Side-chain changes at the interface of a minibinder with MutT

The starting design is a 64-residue minibinder that sets two helices against the mutator protein MutT from Melghirimyces, resting mainly on the target's strands and neighbouring loops. All structures and effects on binding described here are computed, and none has been tested by experiment.

Target sequence: MGDYRLPISVKGVLLDASDRICLLKNERNQWELPGGRLERGESPEQALVREIREELGIQVLISHLLDTWIFEVLPGKEVLIVTYRCYWDGEGQIERSEEHEALEWFSLDDLKGIEFPDGYQKAVQKSLDR

Starting design: MSRKEYRRNILIDVLRELLKQVPYYSKAEIRDQLQDAQEFAKRHKINDPEVKELMKEVEEALSQ

Here is the predicted structure of the unmutated complex.
């Protein structure tokens, strides 16, 4: 019997004042929510704030947990995704980090035409049900 | 909506969710998030009475 062990990634549904949602395009040309790997010594909320600062150059506040799900990122590679609702204060300029191919803000209508993982789509929907 | 009103609404939402979490999360985790909200309010000069009351409610709940 082996323990089920997987890395943890923390992701944010980040809405701006116009209800647009921030997505990042990774090196595999796939859209994803901003966020990244949980590291030793930090809470999931701390990790998300750190990752968004690194990826977008902005400060956010974490509101609440939306969902958790297991994502098979590549064949045989699973990650536990922990997704939070968060807010950007509108101060500063968003700057995409070099590790992502694109950064875009999508209106809710435009998002319907964008393919991205079901688990992220469900988290976005839960943020709207509030 | 003005930027100050938007930021006030953010604080209200964050603090209400935080108050719901107090019975279920460690006091250190709740205090850390409260400190983030307090810093946000200070940085943006939000002096709203409802924000102040919610912060007080979280502090009081932490002392329980």
């Amino acid at each position: 019997m082996g323990d089920y062990r997987l890395p943890i990634s923390v992701k944010g549904v980040l809405l701006d004042a116009s209800d647009r949602i921030c997505l990042l395009k990774n090196e595999r040309n796939q859209w994803e929510l901003p966020g990244g790997r949980l590291e030793r010594g930090e809470s999931p909320e701390q990790a998300l704030v750190r990752e968004i600062r690194e990826e977008l150059g902005i400060q956010v506040l974490i509101s609440h947990l939306l969902d958790t799900w297991i994502f098979e990122v590549l064949p045989g590679k699973e990650v536990l995704i922990v997704t939070y609702r968060c807010y950007w204060d509108g101060e500063g300029q968003i700057e995409r980090s070099e590790e992502h191919e694109a950064l875009e803000w999508f209106s809710l209508d435009d998002l319907k035409g964008i393919e991205f993982p079901d688990g992220y789509q469900k988290a976005v929907q839960k943020s709207l049900d509030r | 909506m003005s930027r100050k009103e938007y930021r006030r609404n953010i604080l209200i939402d964050v603090l209400r969710e935080l108050l719901k979490q107090v019975p279920y999360y460690s006091k250190a985790e709740i205090r850390d998030q409260l400190q983030d909200a307090q810093e946000f309010a200070k940085r943006h000069k939000i002096n709203d009475p409802e924000v102040k009351e919610l912060m007080k409610e979280v502090e009081e709940a932490l002392s329980q």

On the binder's first helix, Ile10 and Val14 cover a patch formed by target Leu61, Ser63 and Tyr87. Binder Asp13 hydrogen-bonds to the latter two and, like binder Glu17, pairs with target Arg130. From the second helix, Phe40, Arg43 and His44 gather around target Asp89. This design is the initial template. Every change is made in the binder, and a mutant replaces the template only if it ranks higher.

The mutant p.Glu17Lys ranks about level with the template. Reversing this first-helix charge removes the salt bridge to target Arg130, but lysine still lies against target His64 and adds hydrogen bonds to the backbone of target Ile62 and Ser63. The gains and losses may cancel.

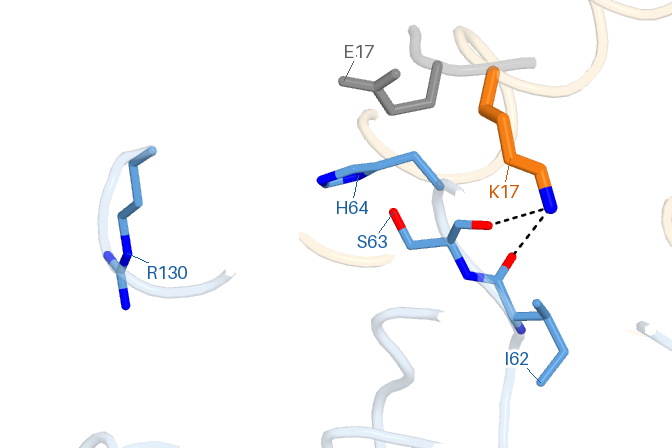
The change p.Glu17Lys, with the old side chain in gray, the new one in orange, and target Ile62, Ser63, His64 and Arg130 in blue. Each close-up shows one of several predicted models, with close polar atoms joined by dashes; the text follows the consensus of the predictions, so the two can differ.

With p.Gln33Val, predicted affinity falls. The second-helix glutamine only grazes target Glu45 and Ile62, and the mutant cannot be placed reliably, so contacts do not explain the loss. Valine's low preference for helices may contribute.

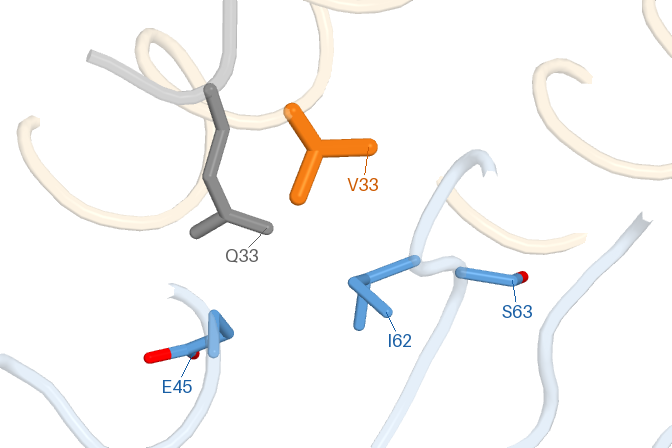
The change p.Gln33Val beside target Glu45, Ile62 and Ser63.

The combination p.Ile10Val/p.Asp13Leu/p.Asp36Ile/p.Arg43Asp ranks lower, and its position on the target is uncertain. Leucine cannot reproduce the hydrogen bonds of binder Asp13, while aspartate at 43 would face target Asp89 with a like charge. Either could matter, but neither is isolated here.

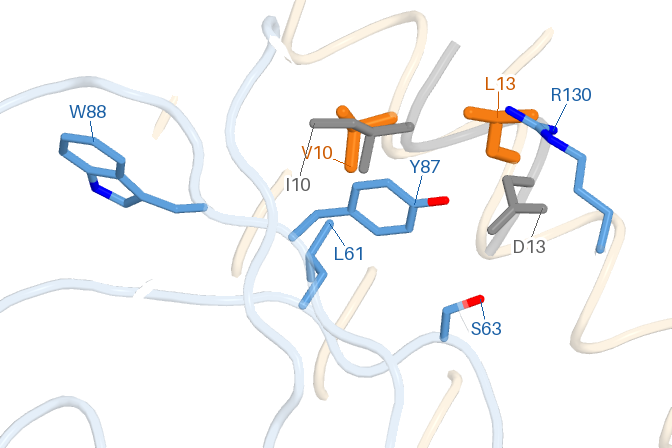
The changes p.Asp13Leu and p.Ile10Val near target Leu61, Ser63, Tyr87 and Arg130.

Predicted affinity rises with p.Tyr25Arg, which becomes the template. In the binder's loop, tyrosine makes only marginal contact with Glu45 on a target helix, whereas arginine forms a salt bridge with it. A long, positive side chain appears to suit this acidic neighbour.

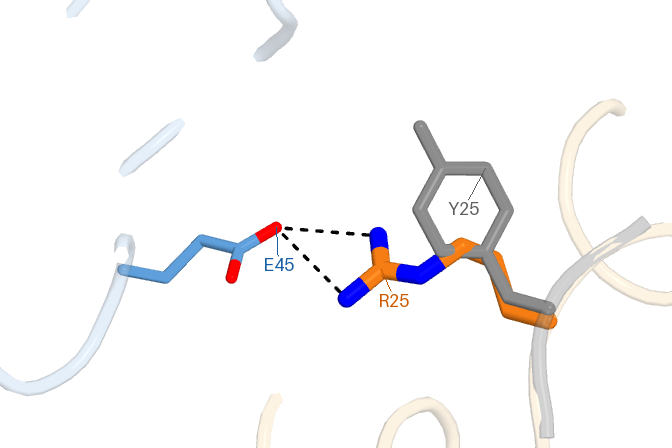
The change p.Tyr25Arg with target Glu45.

The change p.Gln33Met leaves predicted affinity essentially unchanged. In this template binder Gln33 rests against target Glu45, and methionine does likewise. Together with the valine result, this suggests that a flexible, helix-compatible side chain matters more than the amide.

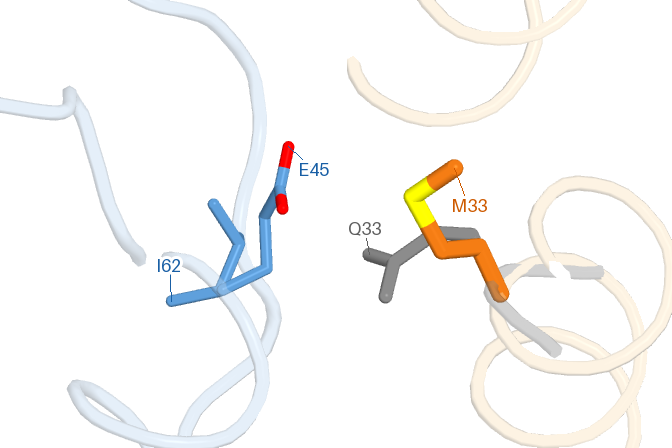
The change p.Gln33Met beside target Glu45 and Ile62.

On the second helix, p.Phe40Tyr ranks about the same as the template. Both rings lie against target Leu61 and Asp89. The added hydroxyl hydrogen-bonds to that aspartate and binder Arg7 gains a salt bridge to it, but binder His44 loses its own hydrogen bond there, perhaps offsetting the gains.

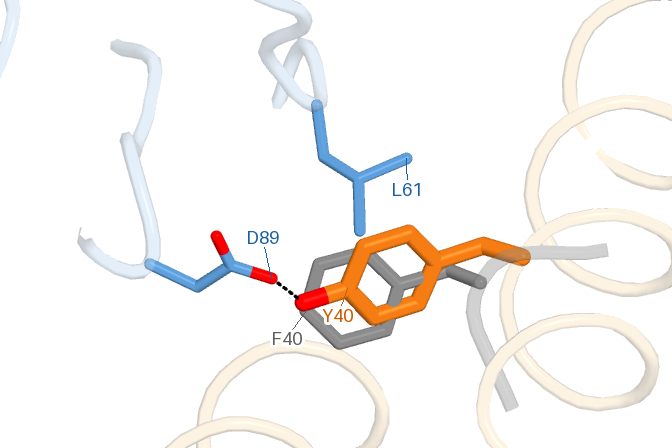
The change p.Phe40Tyr with target Leu61 and Asp89.

By the model, p.Arg43Gln is about as likely to bind as the template. The salt bridge from the second helix to target Asp89 disappears, and glutamine finds no lasting partner. Taken alone, this ion pair seems dispensable.

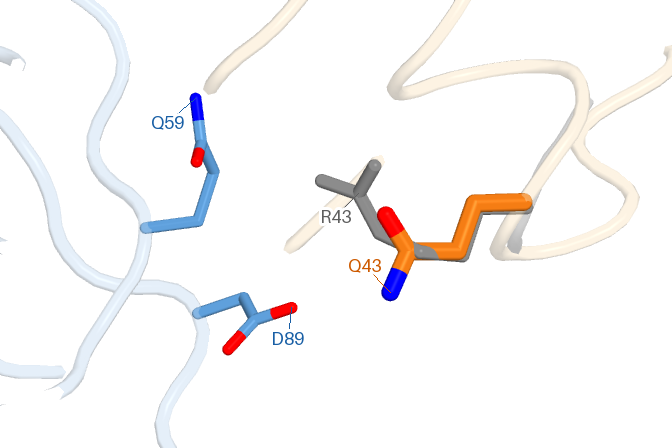
The change p.Arg43Gln near target Gln59 and Asp89.

Predicted affinity falls sharply for p.Val14Thr/p.Arg25Gln/p.Asp32Glu/p.His44Ile, which has no dependable modelled placement. Threonine would bring a hydroxyl to target Leu61 and Tyr87, glutamine gives up the charge that pairs with target Glu45, and isoleucine cannot hydrogen-bond to target Asp89. These possible costs cannot be separated.

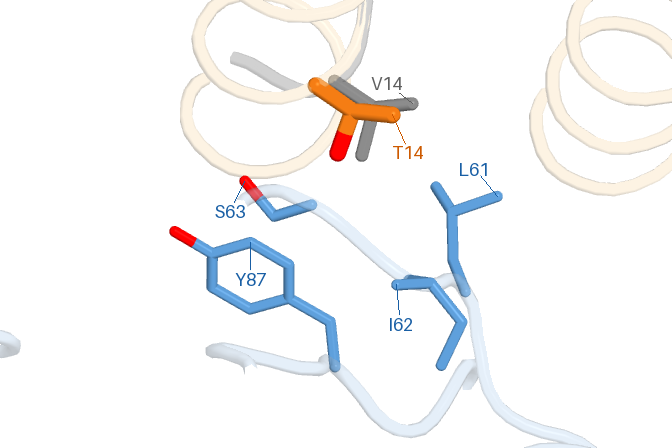
The change p.Val14Thr among target Leu61, Ile62, Ser63 and Tyr87.

The mutant p.Leu11Arg/p.Val14Arg/p.Gln21Asn/p.Arg43Leu ranks far lower, with its binding geometry unresolved. In the template, binder Val14 sits on target Leu61, Ser63 and Tyr87, with binder Leu11 at the fringe. Two bulky, charged arginines plausibly fit this patch poorly, though the other changes may contribute.

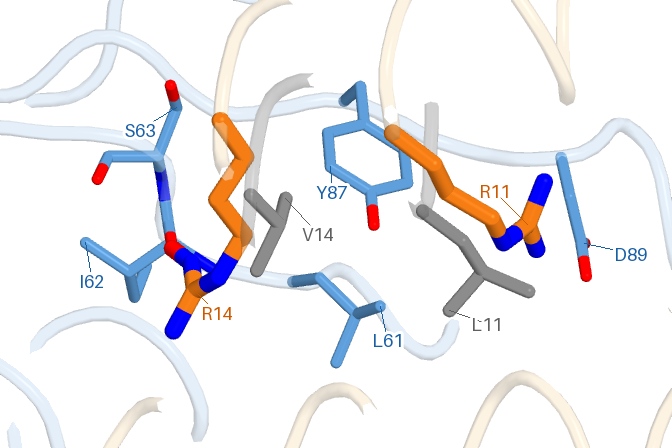
The changes p.Val14Arg and p.Leu11Arg near target Leu61, Ser63, Tyr87 and Asp89.

For p.Phe40Glu, predicted affinity holds steady. Glutamate keeps the ring's contacts with target Leu61 and Asp89, despite bringing a like charge near the latter. Binder position 40 apparently does not require an aromatic residue.

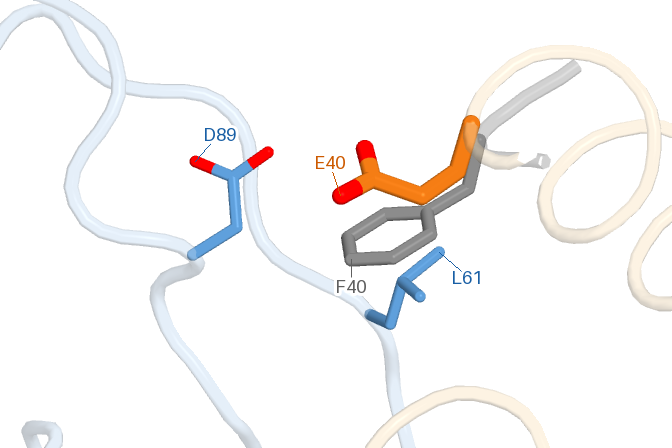
The change p.Phe40Glu with target Leu61 and Asp89.

The model makes p.Tyr6Glu/p.Ala37Ser/p.Phe40Glu/p.Arg43Asn much less likely to bind and yields no trustworthy complex. The tyrosine that lay against target Asp16 and Ala17 is gone. Glutamate at binder position 40 is tolerated alone, but adding two acids while removing an arginine may be too much for this acidic surface.

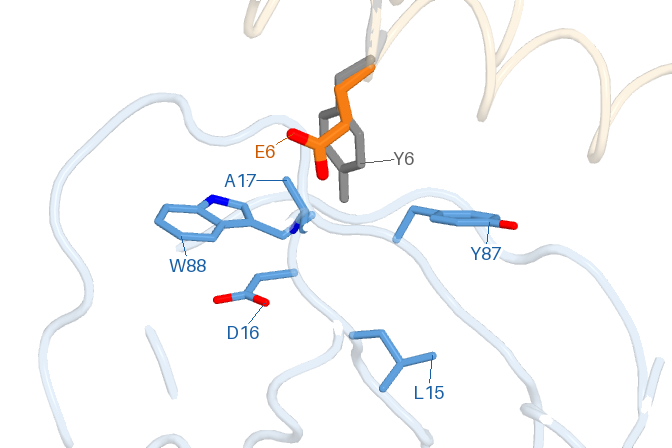
The change p.Tyr6Glu, laid onto the template's pose, near target Leu15, Asp16, Ala17 and Tyr87.

With p.Tyr6Asn/p.Leu11His/p.Asp13Phe/p.Phe40Val, the design ranks far lower and cannot be positioned with confidence. Phenylalanine lacks the polar group through which binder Asp13 holds target Ser63, Tyr87 and Arg130. Smaller side chains at binder positions 6 and 40 may also reduce packing, so no single cause can be assigned.

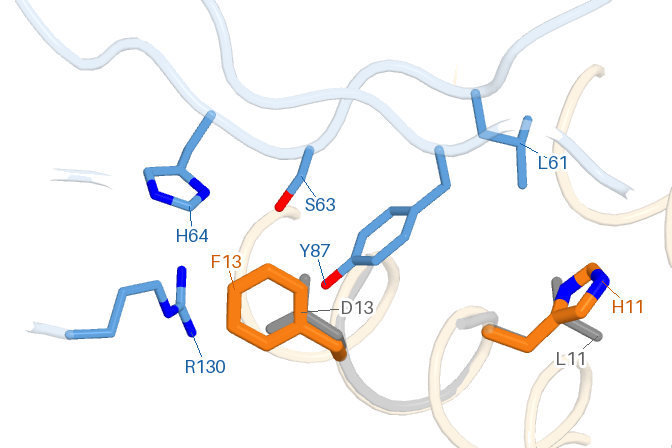
The changes p.Asp13Phe and p.Leu11His, laid onto the template's pose, near target Leu61, Ser63, Tyr87 and Arg130.

Made alone, p.Ile10Val has no clear effect on the ranking. Valine, one carbon smaller, preserves the first-helix contact with target Tyr87. The earlier loss involving this change therefore probably depends on its companions.

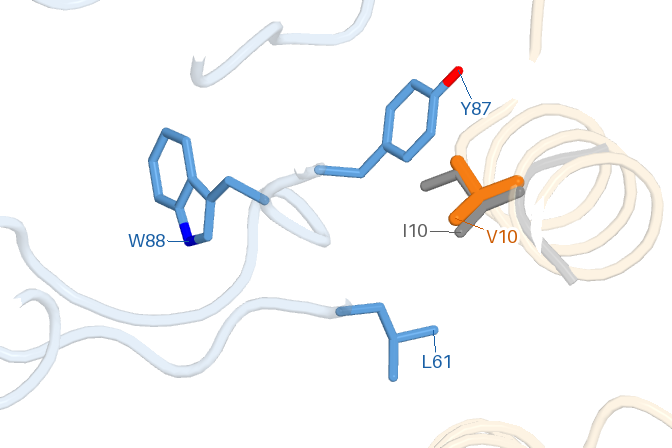
The change p.Ile10Val beside target Leu61, Tyr87 and Trp88.

Predicted affinity rises sharply with p.Asp36Leu, and the change is carried forward. The second-helix aspartate scarcely reaches target Leu61, whereas leucine settles against Val49 on the target's helix, and binder Glu29 gains contact with target Ser43. Replacing a charge with a hydrocarbon beside these nonpolar residues is the likely benefit.

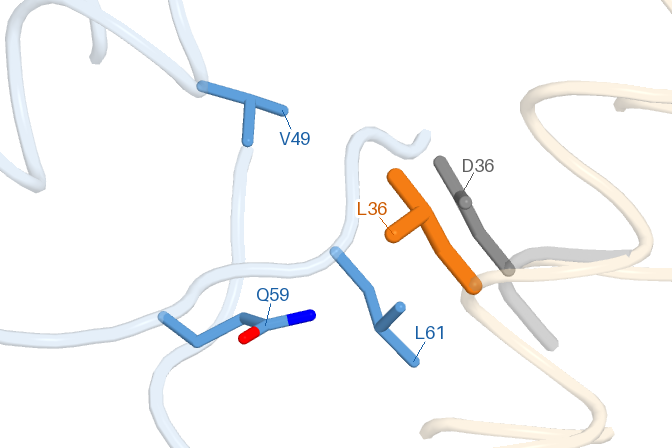
The change p.Asp36Leu with target Val49, Gln59 and Leu61.

The mutant p.Glu17Gly is much less likely to bind, by the model. Glycine loses the packing against target Ser63 and His64, and binder Glu29 and Asp32 lose touch with target Ser43 and Gln46. Since lysine is tolerated in an earlier template, lost bulk or a less stable helix is a likelier cause than lost charge.

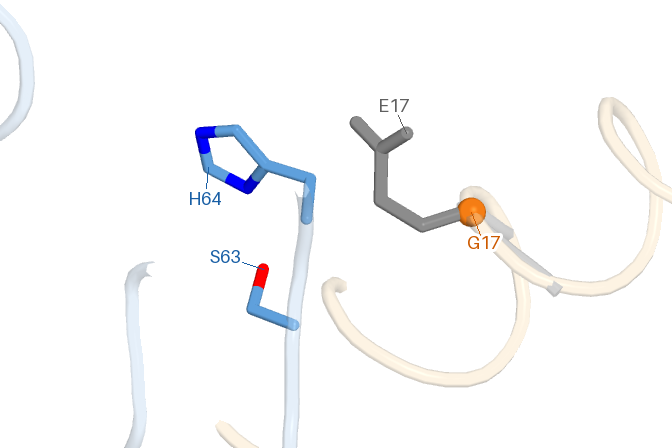
The change p.Glu17Gly beside target Ser63 and His64.

On the first helix, p.Gln21Met ranks higher and joins the template. Neither side chain keeps a persistent contact with the target. Binder Tyr6 gains a hydrogen bond to the backbone of target Ala17, but the contacts offer no direct explanation for the improvement.

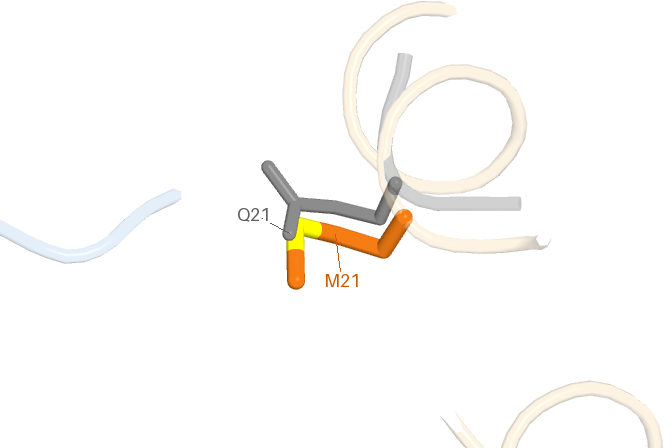
The change p.Gln21Met, with no target residue near enough to be drawn.

With p.Ile10Phe, predicted affinity falls steeply. Isoleucine touches target Tyr87, while the ring also reaches target Leu61, Ser63, Arg85 and Cys86. However, binder Tyr6 and Asp13 lose hydrogen bonds to target Ala17 and Ser63, and binder Arg7 loses a salt bridge to target Glu91. The extra bulk seems to displace its polar neighbours.

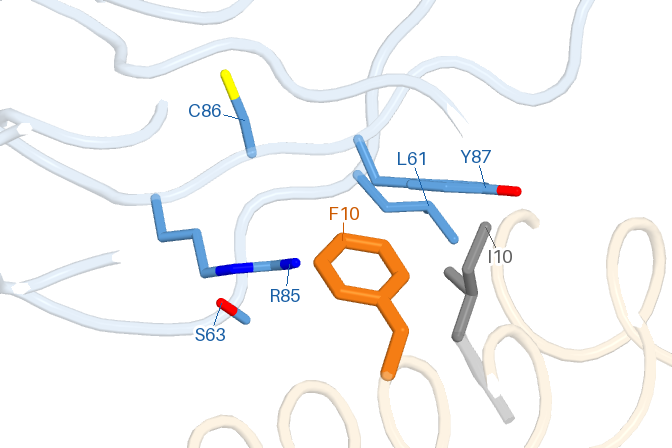
The change p.Ile10Phe among target Leu61, Ser63, Arg85, Cys86 and Tyr87.

The change p.Asp13Tyr ranks far below the template. Aspartate hydrogen-bonds to target Ser63 and Tyr87 and pairs with target Arg130, whereas tyrosine merely brushes target Tyr87. This suggests a need for a compact carboxylate, consistent with the losses in mutants carrying leucine or phenylalanine here.

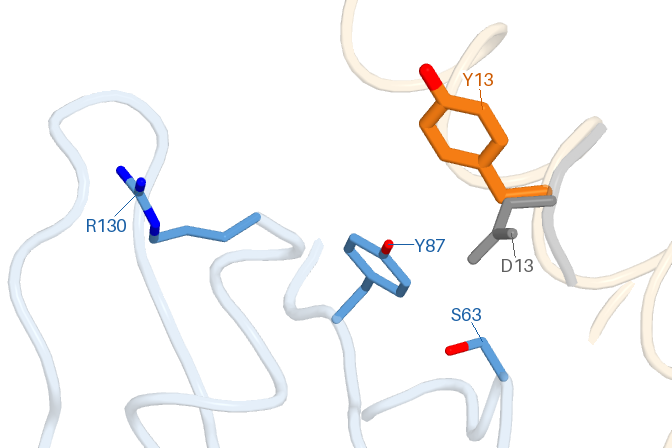
The change p.Asp13Tyr with target Ser63, Tyr87 and Arg130.

By the model, p.Tyr6Arg/p.Arg16Glu/p.Asp32Glu/p.Arg43Lys is more likely to bind, and it becomes the template. Binder Arg6 keeps tyrosine's contacts with target Ala17, adding a hydrogen bond to the backbone of target Asp16 and a salt bridge to target Asp19. Binder Glu32 hydrogen-bonds to target Gln46, which the shorter aspartate simply lay against. Binder Lys43 retains the pairing with target Asp89 and reaches target Glu91, while binder position 16 has no stable partner before or after. Elsewhere, binder Arg7 loses its hydrogen bond to the backbone of target Asp89. The new polar contacts plausibly outweigh this, but the credit belongs to the set.

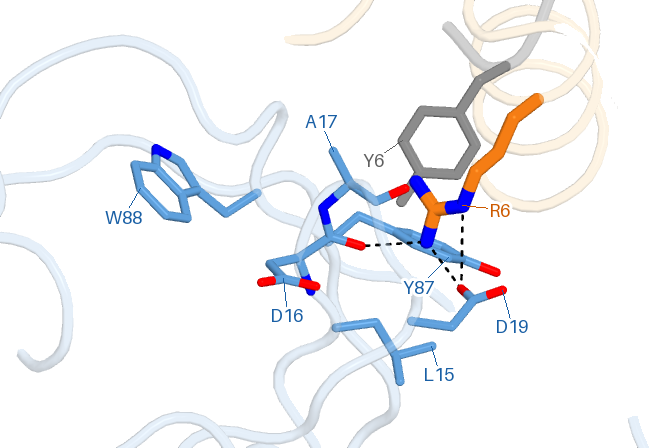
The change p.Tyr6Arg near target Asp16, Ala17, Asp19 and Tyr87.

This mutant is the best design overall, carrying p.Tyr6Arg/p.Arg16Glu/p.Gln21Met/p.Tyr25Arg/p.Asp32Glu/p.Asp36Leu/p.Arg43Lys. It ranks far above the starting design, and its interface is predicted with confidence.

Final design: MSRKERRRNILIDVLEELLKMVPYRSKAEIREQLQLAQEFAKKHKINDPEVKELMKEVEEALSQ

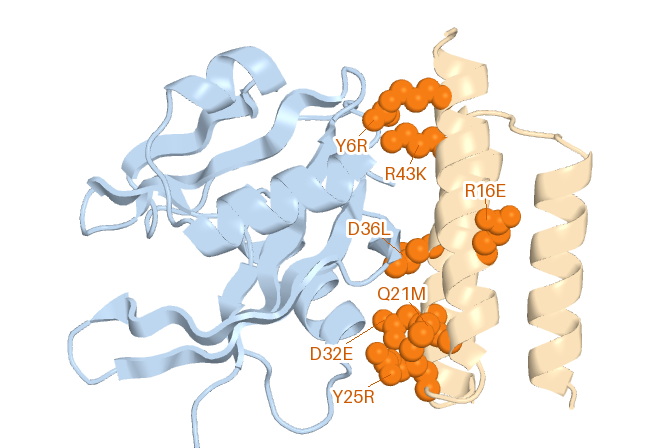
The final complex, with the target in pale blue, the binder in pale orange, and side chains that differ from the start as orange spheres.

The predictions favor a binder with compact nonpolar residues at positions 10 and 14 over target Tyr87 and Leu61, and an aspartate at 13 that bonds to target Ser63 and Tyr87 and pairs with a target arginine (Arg85 in the final complex). They also favor leucine at 36 against target Val49, arginine at 25 opposite target Glu45, a long side chain at 17 and, for unclear reasons, methionine at 21. Arginine at 6 and glutamate at 32 have support only as part of a group, while binder positions 40 and 43 tolerate the single changes tried. The choices to avoid in the binder are aromatic rings at 10 or 13, glycine at 17, valine at 33 and, less certainly, polar residues at 14 or several added acids facing the target's acidic residues.